The target is a bacterial shikimate kinase: MKKIFLIGMTGAGKTTIGKLLAENINKDFEDLDETVERKYALSIKDIFSKYGEVRFREAESDALMNSSGDIISCGGGIILNKKNRDYIKKGLSFFLNVDLAELEKRLRYQKNRPLLNNANLKETLASLWEKRENIYLQTADHVISVKDGSPKEIMKKISGYIK

The starting design is an 85-residue minibinder: SHFQELRDLVYAAGVPEDKEREAIRKITLLERAFENGASMEEVLRLLFDVNDYVNDELAPYISQETLDELNAQIIKILEYVNRYW

This is the structural model for those sequences.
């Protein structure tokens, strides 16, 4: 069976859905961020702070290439490196898509504020997310919108693509 | 830290004491949430709250140049936290 990769932004439910999927098909689950954290005995944030982003990205790539799980939850930034994208494409990959533009709108309505006063902030957020989303779309075999169901329902959709 | 740089800009801005104190409180709340691993949604909510306070409540008391500096630092914070997402 090909390795199955879950990609997407932090908060997309990759670990929760990945664990459910692994249980459902009786396969091993691996969270790459957890693998890196165990290797360093530090949180991702502390690895960034202590060793810098470049060192973290190298460790992330190494964890991906040496991964042992059947269902692999990938960090949000894993697709920024072409070598990582090429490796993921050898397996079966699912982009768990969070609608970030809708999230921004919801946060504004909760505060009862119709417009974001700092246009540069809104533009920067949109630009950062659009760039990331485009790379996910180019990398993944399948796109699953996480707003369309519970983690269990999303897991079942993913299992339908696995033979 | 990017959060302390924003607080320093607020201290230097010369706004009324009550406005300064509230801005500092909001920035510190944002920093604590991020450092404690709060969700992307919660960090964004707090970042927007800081942005709105600066542009709604501090802006009447400061020059456009000072406001531009504050807003630029808010952008740096967004870019920084985004690296973790």
């Amino acid at each position: 069976m090909k390795k199955i990769f879950l990609i997407g932004m932090t908060g997309a439910g990759k670990t929760t859905i990945g664990k459910l999927l692994a249980e459902n098909i009786n396969k091993d689950f691996e969270d790459l961020d957890e693998t890196v954290e165990r290797k360093y005995a530090l949180s991702i944030k502390d690895i960034f702070s202590k060793y810098g982003e470049v060192r973290f990205r190298e460790a992330e790539s190494d964890a991906l290439m040496n991964s042992s799980g059947d269902i692999i939850s990938c960090g949000g930034g894993i697709i920024l490196n072409k070598k990582n994208r090429d490796y993921i494409k050898k397996g079966l990959s699912f982009f768990l898509n969070v609608d970030l533009a809708e999230l921004e709108k919801r946060l504004r309505y909760q505060k009862n504020r119709p417009l974001l006063n700092n246009a540069n902030l809104k533009e920067t957020l949109a630009s950062l997310w659009e760039k990331r989303e485009n790379i996910y779309l180019q990398t993944a075999d399948h796109v699953i919108s996480v707003k369309d169901g519970s983690p269990k329902e999303i897991m079942k959709k993913i299992s339908g693509y696995i033979k | 830290s990017h959060f302390q740089e924003l607080r320093d800009l607020v201290y230097a801005a010369g706004v009324p004491e009550d406005k300064e104190r509230e801005a500092i409180r909001k920035i510190t709340l944002l920093e604590r949430a991020f450092e404690n691993g709060a969700s992307m949604e919660e960090v964004l909510r707090l970042l927007f709250d800081v942005n709105d306070y600066v542009n709604d409540e501090l802006a009447p008391y400061i020059s456009q140049e000072t406001l531009d500096e504050l807003n630029a630092q808010i952008i740096k914070i967004l870019e920084y936290v985004n690296r973790y997402w």

The site centers on a hydrophobic, helical patch of the target that includes Leu107, Leu121, Leu125, Leu128 and Trp129. The binder's third and fourth helices cover it, with salt bridges to charged target residues such as Glu53, Arg106 and Arg113. The binder's second helix reaches target Lys45, and its tail meets the loop bearing target Thr10.

All structures and binding outcomes here come from a computer model, and none has been measured. Each round edits the incumbent, the best design so far.

## Round 1

What's the binding verdict on Glu41→Met with Phe48→Leu? Unfavorable: predicted binding is far weaker.

Both edits sit on the third helix. Met41 still touches target Arg106 but cannot form the glutamate's salt bridge. The binder's Phe48 spans target Glu104, Leu107, Arg108, Leu121 and Leu125, whereas leucine reaches only Leu107. Either loss could matter, and the starting design stays.

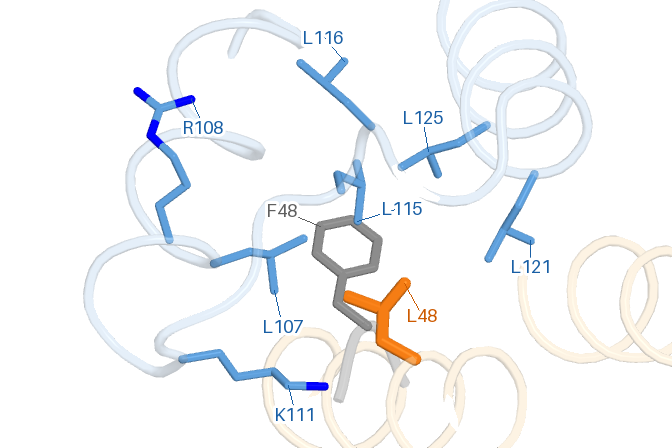
Phe48→Leu, with the old side chain gray, the new one orange, and target residues including Leu107, Leu121 and Leu125 blue. Dashes in these pictures mark polar contacts in a single prediction; a bond that most other predictions lack is treated as absent in the text.

## Round 2

Does the variant with Phe34→Trp and Asp56→Asn outperform the incumbent? Yes, it is predicted to bind better.

On the second helix, Trp34 rests against target Lys45, as phenylalanine does. On the third, Asn56 gives up a salt bridge to target Arg113 and a hydrogen bond to Asn117, and merely grazes Leu115. Binder Met40 gains contact with target Thr10. These contacts do not clearly explain the improvement. Both edits carry forward.

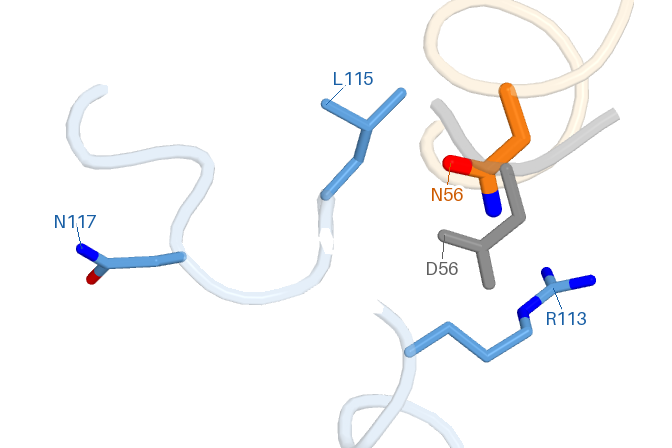
Asp56→Asn beside target Arg113, Leu115 and Asn117.

## Round 3

What happens when the binder carries Met40→Ser and Arg45→Thr? Predicted binding deteriorates sharply.

On the third helix, Ser40 hydrogen-bonds to the backbone of target Thr10 and touches Trp129, replacing methionine's packing against Thr10. Thr45 loses arginine's contact with target Gln110 and only brushes Leu107, which binder Leu44 also releases. The new hydrogen bonds may not repay the lost packing. Neither edit is kept.

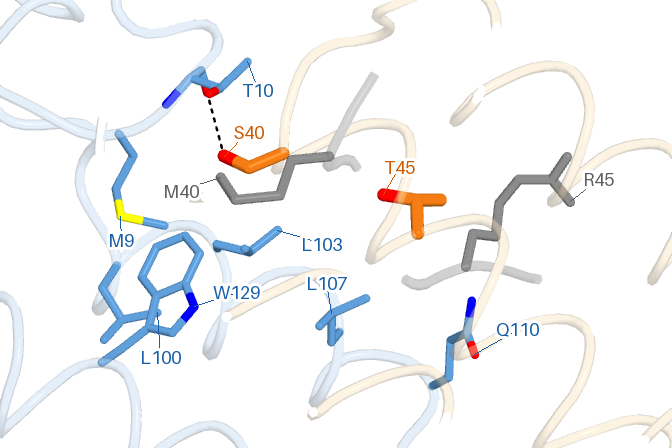
Met40→Ser and Arg45→Thr near target Thr10, Leu107, Gln110 and Trp129.

## Round 4

Is binding preserved with Leu44→Lys and Asn71→Asp? No, it is predicted to be greatly reduced.

In the incumbent, Leu44 nestles among target Leu107, Leu125 and Trp129, while the fourth helix's Asn71 skims target Asn118. The variant cannot be placed reliably on the target, so its contacts are unknown. Putting a charge into that hydrophobic cluster is a plausible cause. The incumbent stands.

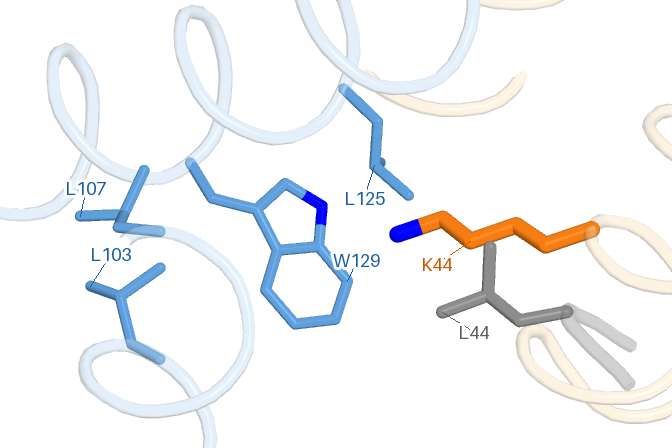
Leu44→Lys with target Leu103, Leu107, Leu125 and Trp129.

## Round 5

If the incumbent acquires Gln64→Glu and Trp85→Phe, which way does binding move? Probably nowhere; the prediction stays about level.

Binder position 64 has no lasting target contact in either form. At the tail, Phe85 still touches and hydrogen-bonds to target Thr10, though the backbone bond to target Arg132 disappears. Tryptophan's larger ring therefore seems dispensable. Neither edit is adopted.

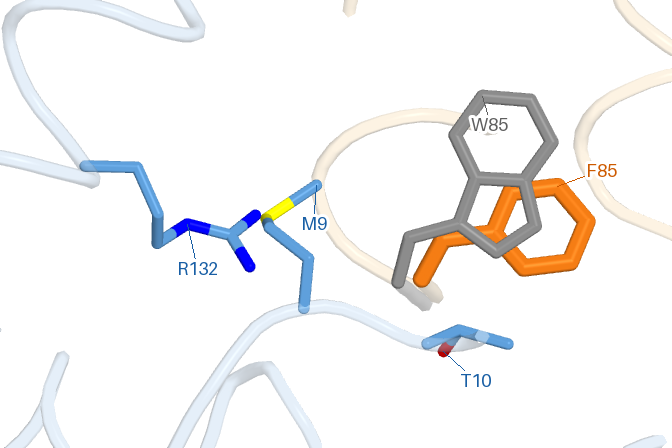
Trp85→Phe beside target Met9, Thr10 and Arg132.

## Round 6

What's the verdict on Trp34→Phe with Glu41→Asp? Unfavorable: modelled binding is weaker.

The restored Phe34 makes only glancing contact with target Lys45. Asp41 keeps the salt bridge to target Arg106 but, being one carbon shorter, no longer reaches Leu103. Length may matter here as well as charge, though the reversal at position 34 could also be responsible. Both edits are dropped.

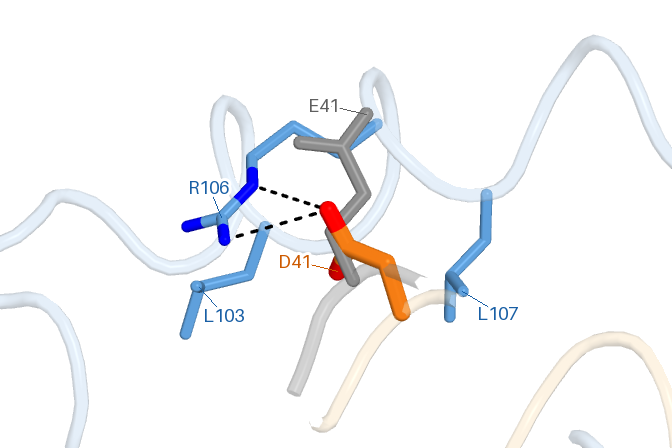
Glu41→Asp near target Leu103, Arg106 and Leu107.

## Round 7

Is it fair to say that Glu41→Ala with Ile75→Thr outperforms the incumbent? No, it is predicted to underperform.

Ala41 loses both the salt bridge to target Arg106 and the contact with Leu103. On the fourth helix, Ile75 lies against target Asn120, Leu121 and Thr124, while the smaller, polar threonine only grazes the latter two. Each edit thins the interface, and neither is kept.

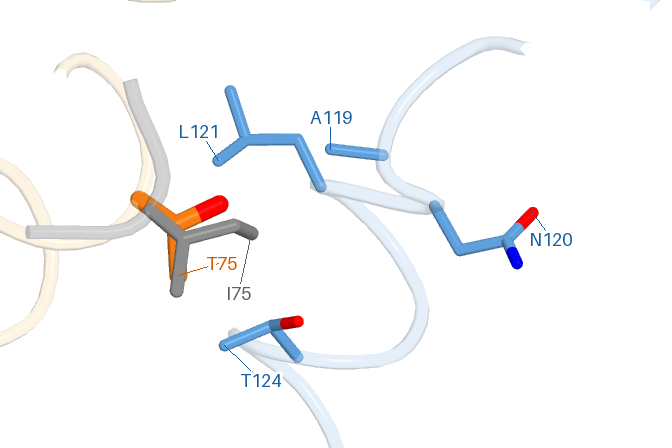
Ile75→Thr beside target Asn120, Leu121 and Thr124.

## Round 8

What becomes of binding with Arg45→Asn and Asn51→Arg? It is expected to stay about level.

Binder position 45 trades target Gln110 for Leu107 and Arg108, hydrogen-bonding to the latter's backbone. Further along the third helix, Arg51 keeps target Leu121 and adds Ala119. The new contacts bring no clear benefit, suggesting some latitude for polar residues here. The incumbent remains.

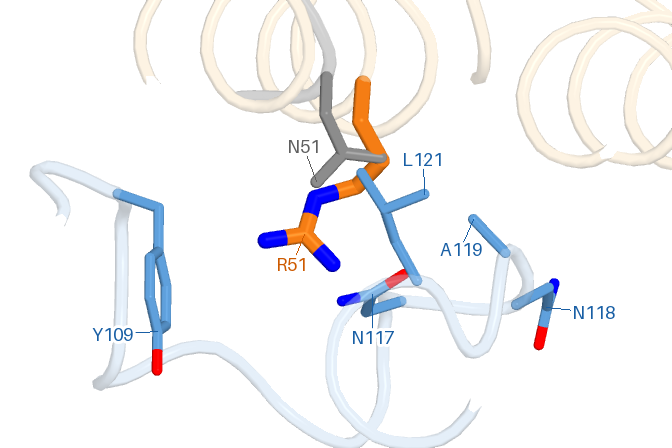
Asn51→Arg near target Asn118, Ala119 and Leu121.

## Round 9

Does binding hold up under Phe48→Asp and Ile75→Lys? No, computed binding falls steeply.

Asp48 leaves target Leu121 and Leu125, instead forming a salt bridge with Lys111 and hydrogen bonds to the backbone of Leu116 and Asn117. Binder Lys75 retains target Thr124 but loses Asn120 and Leu121. New polar contacts apparently cannot make up for uncovering the leucines. Both edits are discarded.

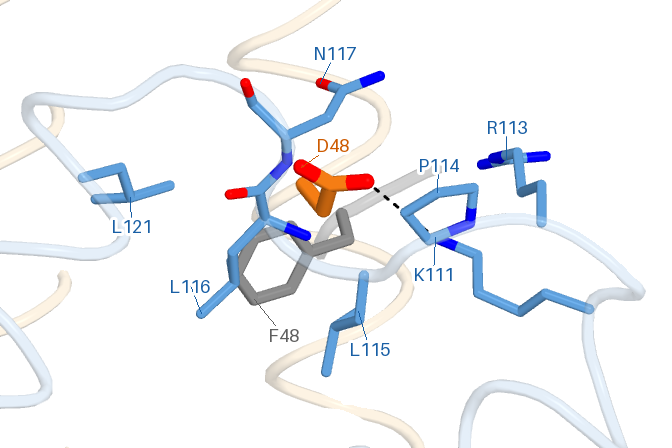
Phe48→Asp with target Lys111, Leu116, Asn117 and Leu121.

## Round 10

Given Leu78→Ile and Asn82→Gln, in which direction does binding go? Far downward, according to the prediction.

On the fourth helix, Leu78 touches target Leu121, Thr124, Leu125 and Leu128. Isoleucine, which branches closer to the backbone, keeps only Leu121 and Leu125. Binder Gln82 preserves asparagine's contacts with target Leu128 and Arg132 and adds a hydrogen bond to the latter. A poorer fit at position 78 is plausible but not isolated, and the incumbent stays.

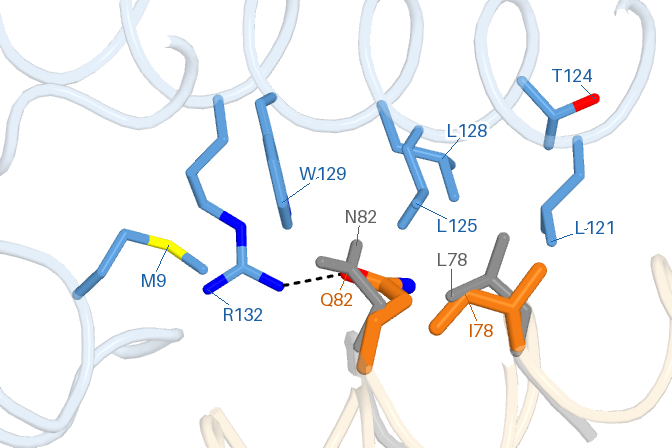
Leu78→Ile and Asn82→Gln near target Leu121, Thr124, Leu125, Leu128 and Arg132.

## Round 11

What's the binding verdict on Asn82→Phe with Trp85→Phe? Favorable: predicted binding is stronger.

Phe82 keeps asparagine's contact with target Leu128 and its backbone bond to Arg132, while also nestling against Met9, Leu125, Trp129 and Arg132. Binder Phe85 retains only the backbone bond with target Thr10. Since Trp85→Phe is part of a neutral pair in round 5, the gain probably comes from Phe82 filling a largely hydrophobic pocket. Both edits carry forward.

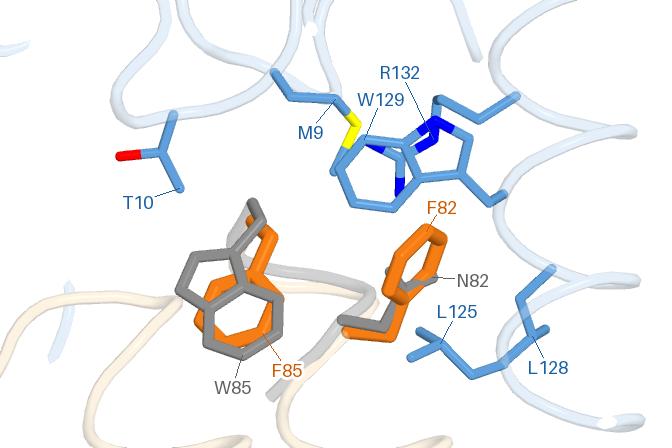
Asn82→Phe and Trp85→Phe with target Met9, Thr10, Leu125, Leu128, Trp129 and Arg132.

## Round 12

Does Glu35→Tyr with Leu44→Gln beat the incumbent? No, it is predicted to bind far less well.

On the second helix, either residue at position 35 only skims target Lys45. Gln44 holds target Leu125 but loses Leu107, and binder Met40 and Glu41 slip off target Trp129 and Leu103, respectively. Together with round 4, this suggests that position 44 needs a nonpolar side chain. Neither edit is kept.

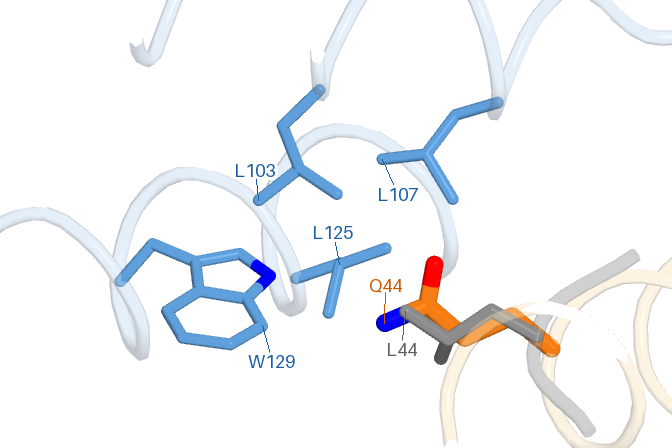
Leu44→Gln beside target Leu103, Leu107, Leu125 and Trp129.

## Round 13

What happens when the binder carries Tyr84→Val and Phe85→Leu? Modelled binding stays about the same.

At the end of the fourth helix, Val84 loses target Ile44 but still meets the target's Lys45 and Phe48. Binder Leu85 touches target Thr10 and bonds to it through its own backbone, so neither position seems to require a ring. The incumbent is unchanged.

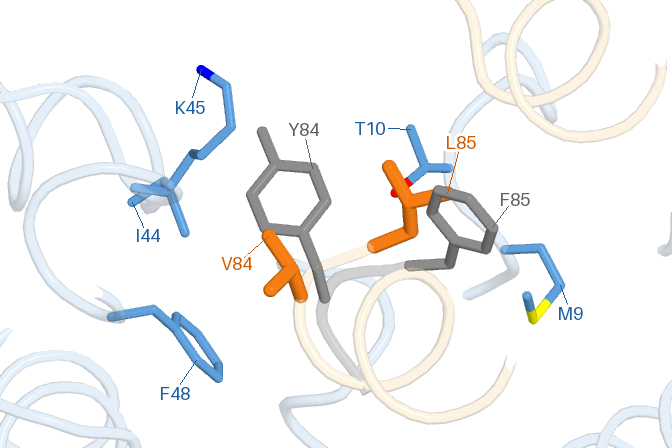
Tyr84→Val and Phe85→Leu near target Thr10, Ile44, Lys45 and Phe48.

## Round 14

Is binding preserved with Phe48→Leu and Leu67→Phe? No, it is predicted to be reduced.

The binder's Phe48 now covers target Leu121, Lys122 and Leu125, while leucine again reaches only Leu107. Position 67, on the fourth helix, makes no stable target contact before or after, so losing the broad ring at 48 is the likelier cause. Both edits are dropped.

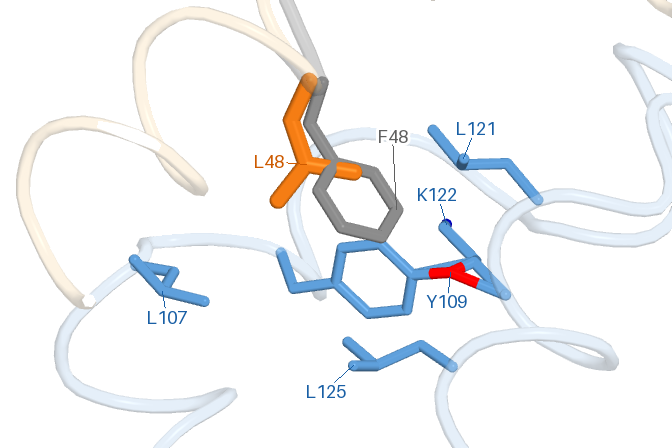
Phe48→Leu with target Leu107, Leu121, Lys122 and Leu125.

## Round 15

If the incumbent acquires Phe82→Tyr and Arg83→Tyr, which way does binding move? Sharply downward, in the model.

Tyr82 hydrogen-bonds to the backbone of target Leu128 but loses Trp129 and the backbone bond to Arg132. Binder Tyr83 still touches target Glu53 and adds Leu80, yet forfeits arginine's salt bridge to Glu53. An awkward hydroxyl in the pocket, the missing charge, or both may be responsible. The incumbent stands.

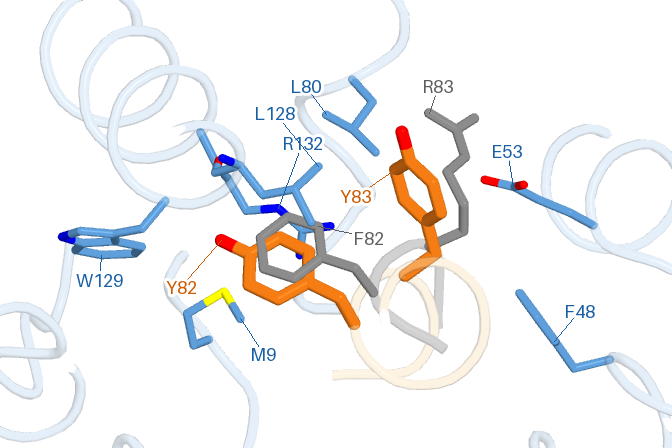
Phe82→Tyr and Arg83→Tyr near target Glu53, Leu80, Leu128, Trp129 and Arg132.

## Round 16

What's the verdict on Met40→Phe with Glu41→Gln? Unfavorable: weaker binding is predicted.

The binder's flexible Met40 touches target Thr10 and Trp129, whereas the stiffer phenylalanine meets Met9 instead. Gln41 keeps target Leu103 but replaces the salt bridge to Arg106 with a hydrogen bond. Either shape or charge could explain the decline, and neither edit is adopted.

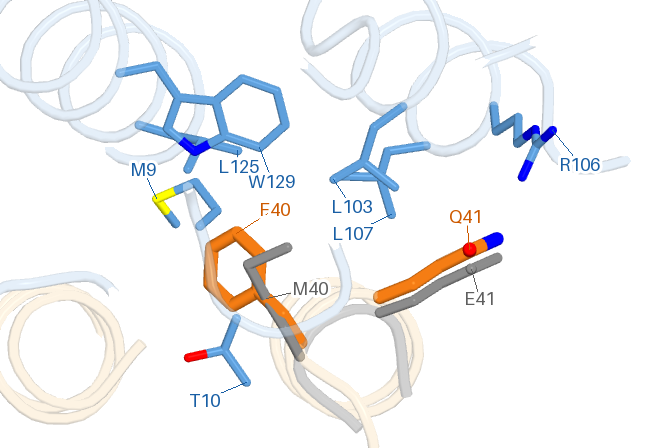
Met40→Phe and Glu41→Gln with target Met9, Thr10, Leu103, Arg106 and Trp129.

## What the target wants

The best design overall comes from round 11: SHFQELRDLVYAAGVPEDKEREAIRKITLLERAWENGASMEEVLRLLFDVNDYVNNELAPYISQETLDELNAQIIKILEYVFRYF

It carries Phe34→Trp, Asp56→Asn, Asn82→Phe and Trp85→Phe. It is predicted to bind far better than the starting design, and its interface is modelled with confidence.

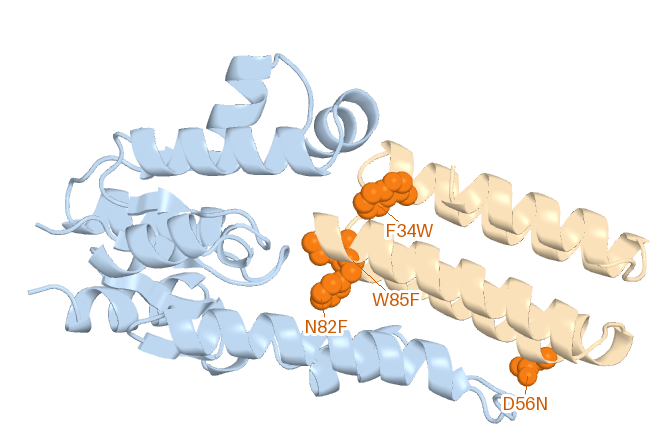
The final complex, with the target pale blue, the binder pale orange, and side chains that differ from the start as orange spheres.

Because the edits come in pairs, lessons about single positions are inferences. The predictions favor a hydrophobic binder face of Leu44, Phe48, Ile75 and Leu78 over the patch around target Leu121 and Leu125, extended by Phe82 toward target Met9 and Trp129. Around it, they favor two salt bridges, from binder Glu41 to target Arg106 and from binder Arg83 to target Glu53, and a flexible Met40 beside target Thr10. Binder Trp34 and Asn56 are favored together, for unclear reasons, while positions 84 and 85 tolerate smaller hydrophobic side chains.

The predictions argue against polar or charged residues on the hydrophobic face, a smaller side chain at 48, different branching at 78, shortening Glu41, and neutralizing either salt bridge. Above all, they favor keeping close nonpolar packing over trading it for extra hydrogen bonds.